# Refining a nanobody against a bacterial peptidase C51 domain

The target is a bacterial peptidase C51 domain-containing protein, and the sequence used here may represent just one domain of it.

Target sequence: MSQPYIKVLNRTDPNRCNCVKYARSKVSSLPYGLWTLWSKKRSINSQKPKKYSVAIMNVGFWGHVGFVKKVGSNHLTIREANYKSCTITERHDTAKALKIIGYYAK

Starting nanobody (VHH) sequence: QVQLVESGGGLVQAGGSLRLSCAASGATSSIAMMTWFRQAPGKEREFVAAVLVRSGSTTYLPSVKGRFTISRDNAKNTVYLQMSSLKPEDTAVYYCGGLALVDGDPDDIIFYWGQGTQVTVSS

Structure prediction before any mutation:
Amino acid sequence: MSQPYIKVLNRTDPNRCNCVKYARSKVSSLPYGLWTLWSKKRSINSQKPKKYSVAIMNVGFWGHVGFVKKVGSNHLTIREANYKSCTITERHDTAKALKIIGYYAK
Amino acid sequence: QVQLVESGGGLVQAGGSLRLSCAASGATSSIAMMTWFRQAPGKEREFVAAVLVRSGSTTYLPSVKGRFTISRDNAKNTVYLQMSSLKPEDTAVYYCGGLALVDGDPDDIIFYWGQGTQVTVSS
């Protein structure tokens, strides 16, 4: 029953313009070559949300990734670069609303 | 810099075939993936097909899978889209795209577009 939100955390992170570099700064084992949704999908190794994993999101040709900060019963908190242009943001919402299609867990 | 030039578009009857070509020039050794997109009037540009340069792996828009084939001639730096069983809904401007790595960094990319070539499929 938590309310969805988005907030800007900072504009100073060196990886703020690249979602993959930011996610790798949090999960160092994230594979390289994650350019498109197609390549990002190949990194998926779990369908279960896990704290401190990387969420893969279906947001068009390029796709998107975000760092899973918190897992609730129905909602996730993710931190991500470049969801808002060249910023670090935190979003809290359902996996469906976040367009998550899978996870990379270490 | 990479330049991409499409050719091979034209008018074709439904059920027909057409082969599009895209010649790449410039810093072509940095290209990691070649693509085709299309854009019909009043619609967003949509992905059609891609091929990875190193592995040759391909992926397709579901509605064209089995009808369209992307291929690449490494010696000529040319990518092709062989289109068959064409339908009026395939009518669009077709764009070649190339994904290039910046300074060999696998996380740092630039995407180049060609000028487009018109494909018109009449009923």

Numbering runs sequentially along each chain, without an antibody numbering scheme. The site on the target combines helix residues V20, K21, R24, W38 and R42 with loop residues N18, Y32, W35, T36, F61 and W62, making it rich in aromatic rings and positive charges. In the starting model, the nanobody's CDR1 lies against target W35, T36 and W38, its CDR2 against W38, and its framework against F61. CDR3 reaches N18, K21, R24, Y32, W35 and W62.

Every structure and binding effect described here comes from computation rather than measurement. Each candidate carries one or two swaps in the nanobody and is compared with the working design, the best one up to that point.

## I109F

In CDR3, I109 touches target W35 and W62. With phenylalanine in its place, predicted affinity is higher, and the candidate becomes the working design. F109 meets the same two tryptophans, so the gain probably comes from the quality of the fit: a flat aromatic ring offers them more surface than a branched aliphatic chain.

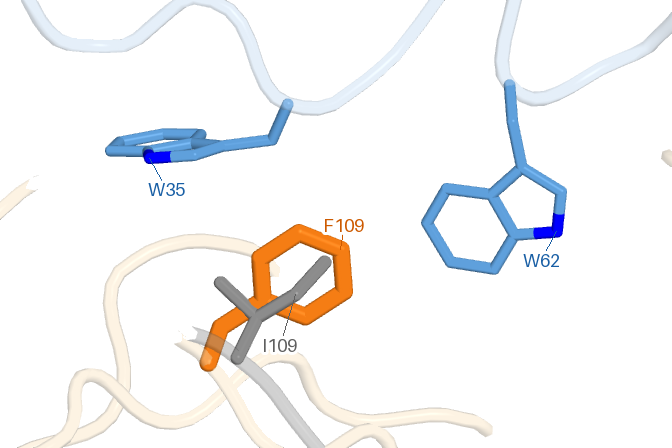
I109F beside target W35 and W62, with the old side chain in gray, the new one in orange and target residues in blue. Dashes in these pictures mark polar contacts in a single prediction; some don't hold up in repeat predictions, and the text doesn't count them.

## F111E

F111, also in CDR3, rests against target W62. Glutamate here is expected to hurt severely, and the swap is dropped. The prediction no longer settles on a reliable complex, so no new contacts can be assigned. A likely cause is the exchange of a nonpolar ring for a charge that is costly to shield from water.

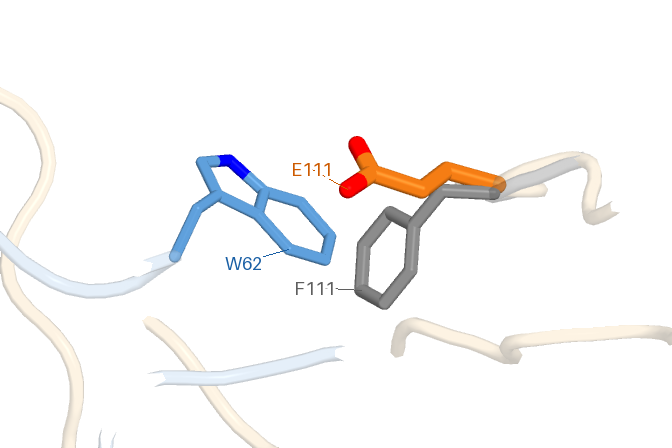
F111E near target W62, with the variant laid onto the earlier design's pose.

## L52W

CDR2 residue L52 lies against target W38. The tryptophan candidate underperforms in silico and is set aside. W52 contacts target W35 instead, while the nanobody's S57 loses W38 and its F47 picks it up. The large indole seems to rearrange the packing around W38, so an aromatic site does not necessarily welcome another ring.

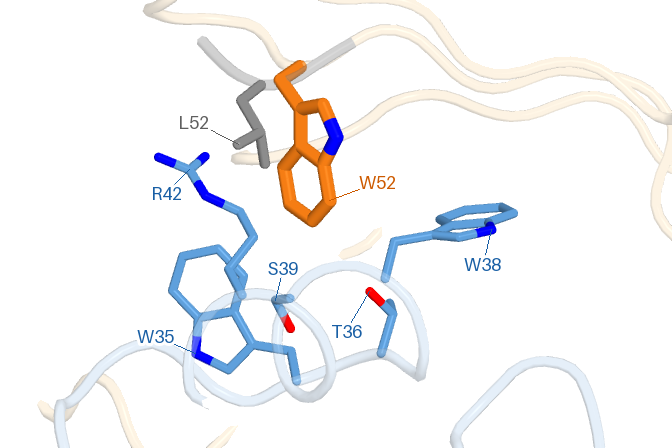
L52W with target W35, T36, W38, S39 and R42.

## T59I/L99F

T59 in CDR2 touches target W38, and L99 in CDR3 touches target W35. Enlarging both leaves the candidate behind in the prediction, and neither swap is kept. I59 holds on to W38 and F99 reaches both W35 and W62, but three other contacts vanish: nanobody A32 with W35, M33 with T36, and L52 with W38. Added bulk may push CDR1 and CDR2 away, although this pair alone cannot show which swap is responsible.

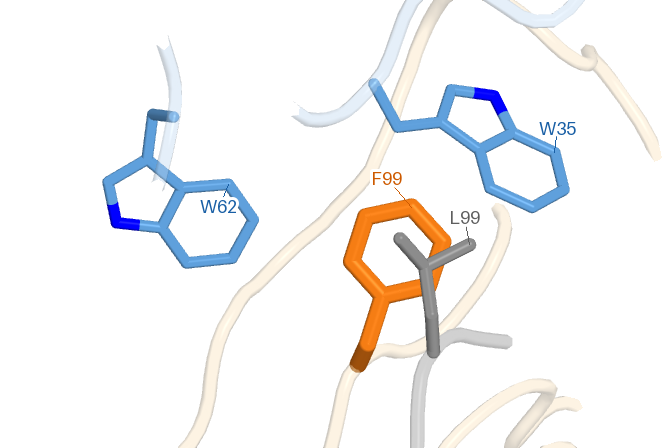
L99F next to target W35 and W62.

## L99R

This swap gives L99, the neighbor of target W35, a long, positively charged side chain. The predicted effect is strongly negative, and leucine stays. No dependable binding arrangement emerges. Arginine can stack against tryptophan, but this position may be too enclosed to accommodate its length and charge.

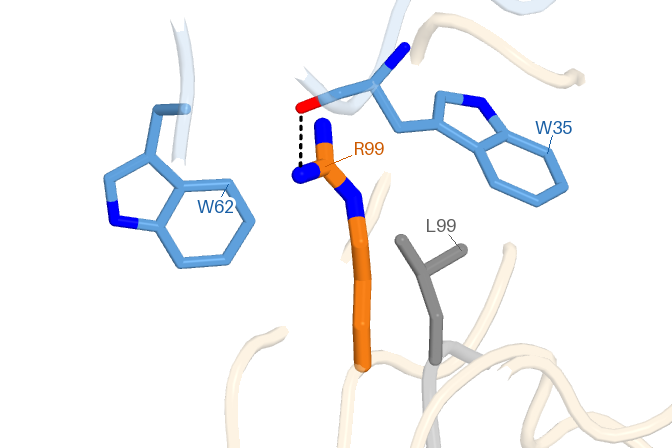
L99R with target W35 and W62.

## T59I

The isoleucine swap now appears alone, removing the hydroxyl of T59 beside target W38. Predicted affinity is essentially unchanged, and the working design stands. I59 still touches W38, while nanobody S57 loses that contact. Extra hydrophobicity apparently buys nothing here, which points to L99F as the likelier liability in the earlier pair.

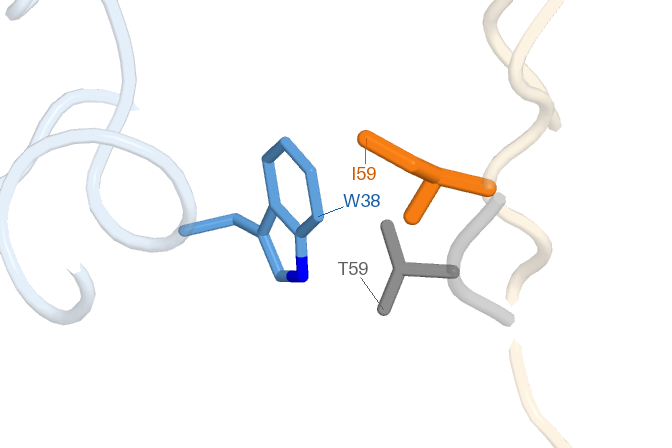
T59I beside target W38.

## T59N

The same threonine next to target W38 is exchanged for asparagine. This candidate outperforms the working design in silico and replaces it. N59 touches W38 just as threonine did, so the contacts do not explain the gain. A small, flat polar group may simply sit more comfortably beside the ring.

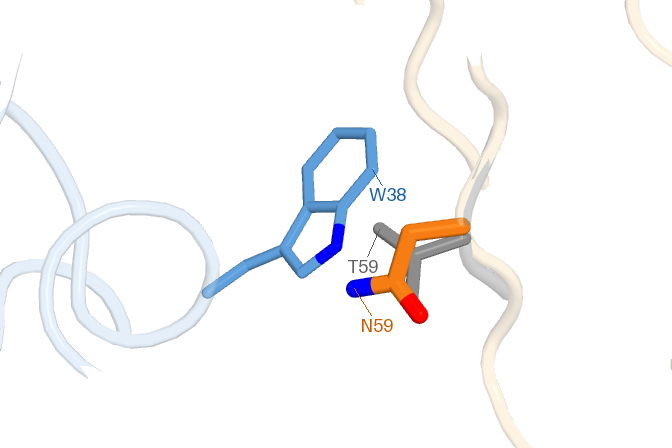
T59N beside target W38.

## L99E

Here L99 trades its nonpolar contact surface at target W35 for a carboxylate. The candidate falls far behind in the prediction and is discarded. As with arginine, the model finds no convincing way to dock it. Since both signs of charge fare badly, position 99 probably needs a nonpolar side chain.

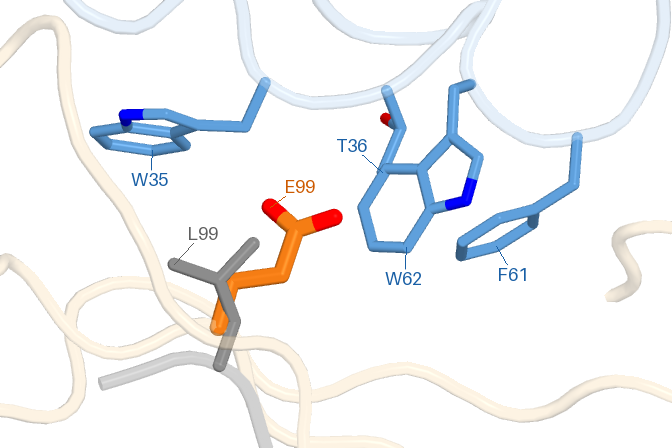
L99E among target W35, T36, F61 and W62.

## F109Y

F109 contacts target W35 and W62, and tyrosine adds a single hydroxyl to its ring. The change is expected to hurt, so phenylalanine is retained. Y109 keeps both tryptophans and nanobody L99 gains W62, but a hydrogen bond from nanobody D108 to target N18 disappears. Making room for the hydroxyl may shift CDR3 enough to disturb its polar contacts.

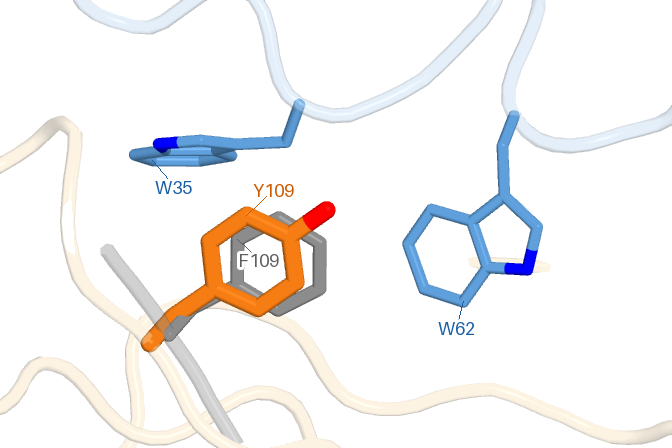
F109Y with target W35 and W62.

## A32G

In CDR1, A32 presents its methyl group to target W35. Removing that group makes no appreciable difference in the prediction, and alanine remains. G32 only grazes W35, but nanobody M33 and L52 now reach it, which may compensate.

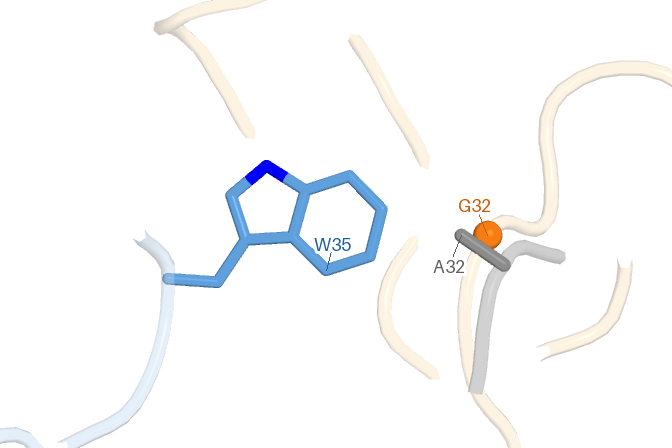
A32G near target W35.

## M33L/S57D

M33 in CDR1 touches target T36, and S57 in CDR2 touches target W38. Together, the two swaps bring the candidate out ahead in the prediction, and both enter the working design. L33 makes only glancing contact with T36 and W38, whereas D57 keeps W38 and adds a salt bridge to target R42. That charge pair is a plausible source of the gain, but neither swap is tested alone, so the credit belongs to the pair.

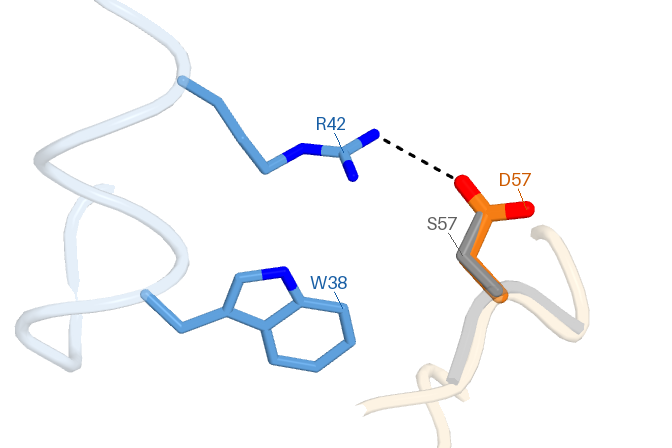
S57D with target W38 and R42.

## T58M

CDR2 residue T58 has only marginal contact with target W38. The methionine candidate performs on a par with the working design in silico and is not adopted. M58 is just as peripheral, suggesting that a longer side chain here finds little of the target to engage.

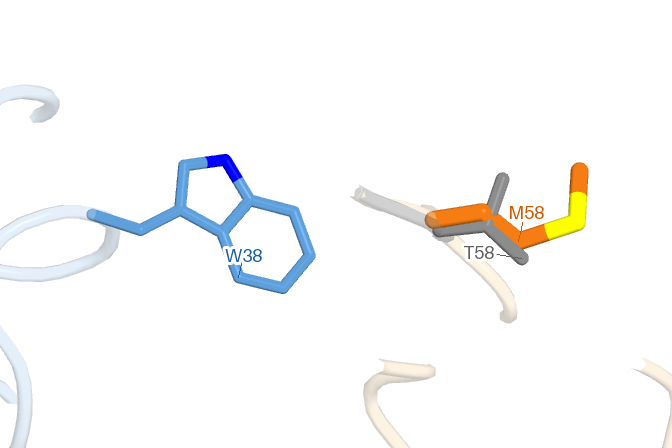
T58M near target W38.

## D57Q/F111M

D57 touches target W38 and pairs with R42, while F111 lies against target W62. With both replaced, predicted affinity is much lower, and the swaps are rejected. Q57 retains W38 but, being neutral, forms no salt bridge. M111 still reaches W62, though with a flexible chain in place of a ring. Either loss could matter, and the candidate cannot separate them.

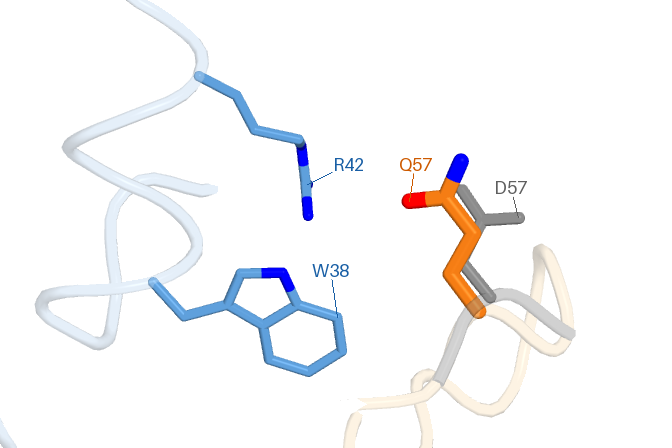
D57Q with target W38 and R42.

## N59M/P106I

N59 sits beside target W38. In CDR3, P106 touches target Y32 and makes a backbone hydrogen bond to W35. The predicted effect of the two swaps is negative, so neither is carried forward. Both new residues preserve those contacts, but nanobody D107 loses its packing against Y32. Proline may help hold the loop in shape, although methionine at 59 could also be at fault.

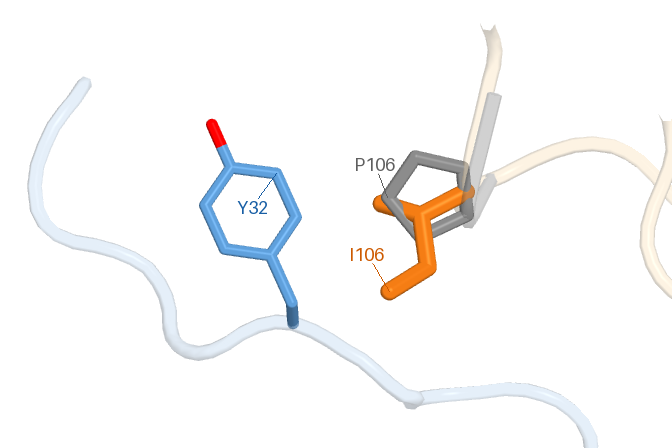
P106I next to target Y32.

## N59D

Aspartate gives N59, the neighbor of target W38, a negative charge with little change in shape. The two designs come out about level in the prediction, and asparagine stays. D59 touches W38 and forms no salt bridge. The position seems to accept a small, planar polar group whether or not it is charged.

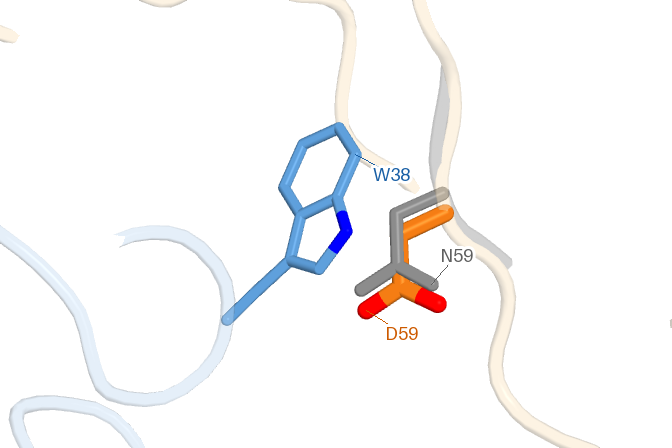
N59D beside target W38.

## P106R/F109D

Two CDR3 residues become charged: P106, which touches target Y32 and hydrogen bonds to W35 through its backbone, and F109, which contacts W35 and W62. The candidate underperforms by a wide margin in silico and is abandoned. R106 keeps Y32 but loses the hydrogen bond. D109 leaves W62 and scarcely reaches W35, although nanobody L99 picks up W62. Both a less constrained loop and the missing aromatic ring could contribute.

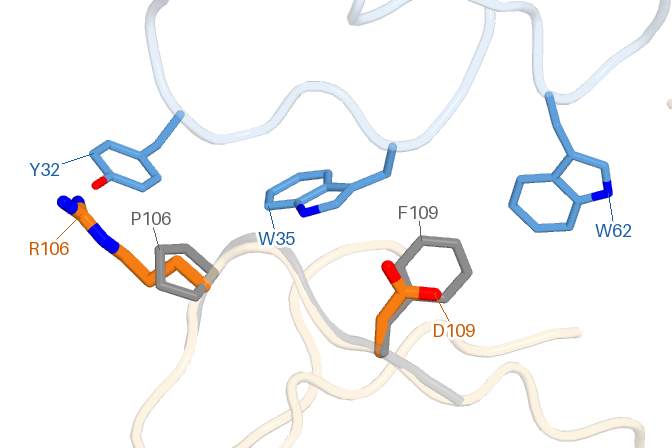
P106R and F109D with target Y32, W35 and W62.

## D107M

D107 in CDR3 forms a salt bridge with target R24, makes a backbone hydrogen bond to N18, and lies against K21 and Y32. Methionine is expected to hurt greatly, and aspartate is kept. M107 touches K21, R24 and Y32, but the salt bridge and hydrogen bond are gone. Nanobody D105 and D108 also lose their salt bridges to K21. D107 therefore appears to organize a network of charge pairs that nonpolar contact cannot replace.

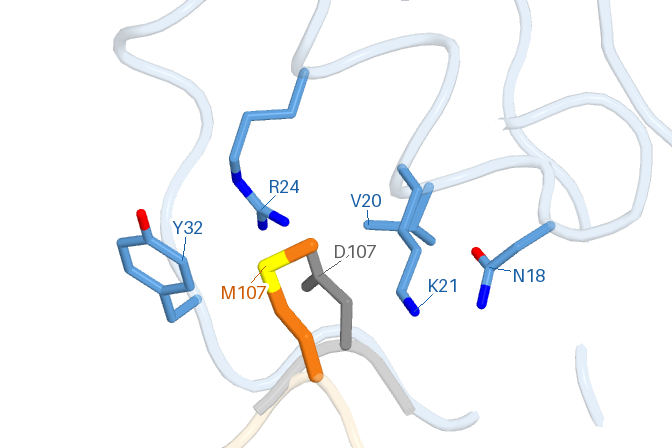
D107M among target N18, V20, K21, R24 and Y32.

## The resulting design

The best design overall carries M33L/S57D/T59N/I109F. It comes out far ahead of the starting nanobody in the prediction, and its interface is modelled with moderate confidence.

Final nanobody sequence: QVQLVESGGGLVQAGGSLRLSCAASGATSSIALMTWFRQAPGKEREFVAAVLVRSGDTNYLPSVKGRFTISRDNAKNTVYLQMSSLKPEDTAVYYCGGLALVDGDPDDFIFYWGQGTQVTVSS

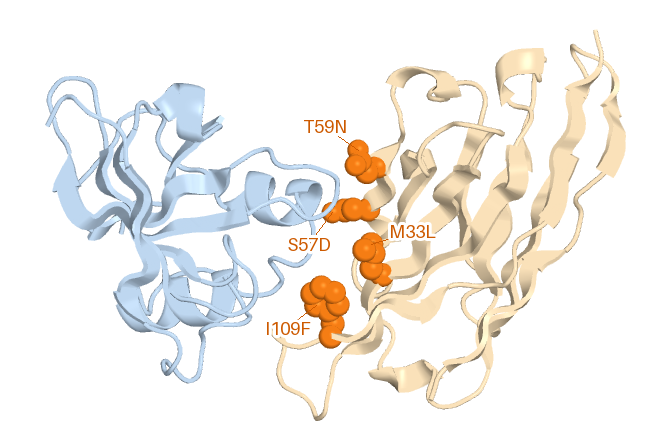
The whole final complex, with the target in pale blue, the nanobody in pale orange and the side chains that differ from the start as orange spheres.

## What this target wants from a binder

At target W35 and W62, the predictions favor well-fitted nonpolar side chains from CDR3: leucine at 99 and phenylalanine at 109 and 111. Charge at 99, glutamate at 111 and a hydroxyl on the ring at 109 are all disfavored. Framework F37 and F47 extend the aromatic contact to target F61, though neither is varied here.

Around the target's positive charges, the predictions favor acidic partners. Nanobody D107 pairs with R24 and appears to support D105 and D108 at K21. The neighboring P106 is worth preserving, although it is only ever changed alongside another residue. Nanobody D57 pairs with target R42, with the same caution about paired swaps.

Beside target W38, modest side chains are favored, with leucine at nanobody position 52 and asparagine or aspartate at 59. Positions 32 and 58 tolerate the swaps tried without a predicted gain. Extra bulk at 52, and probably at 99, is best avoided, because in these models it gains one contact at the expense of others.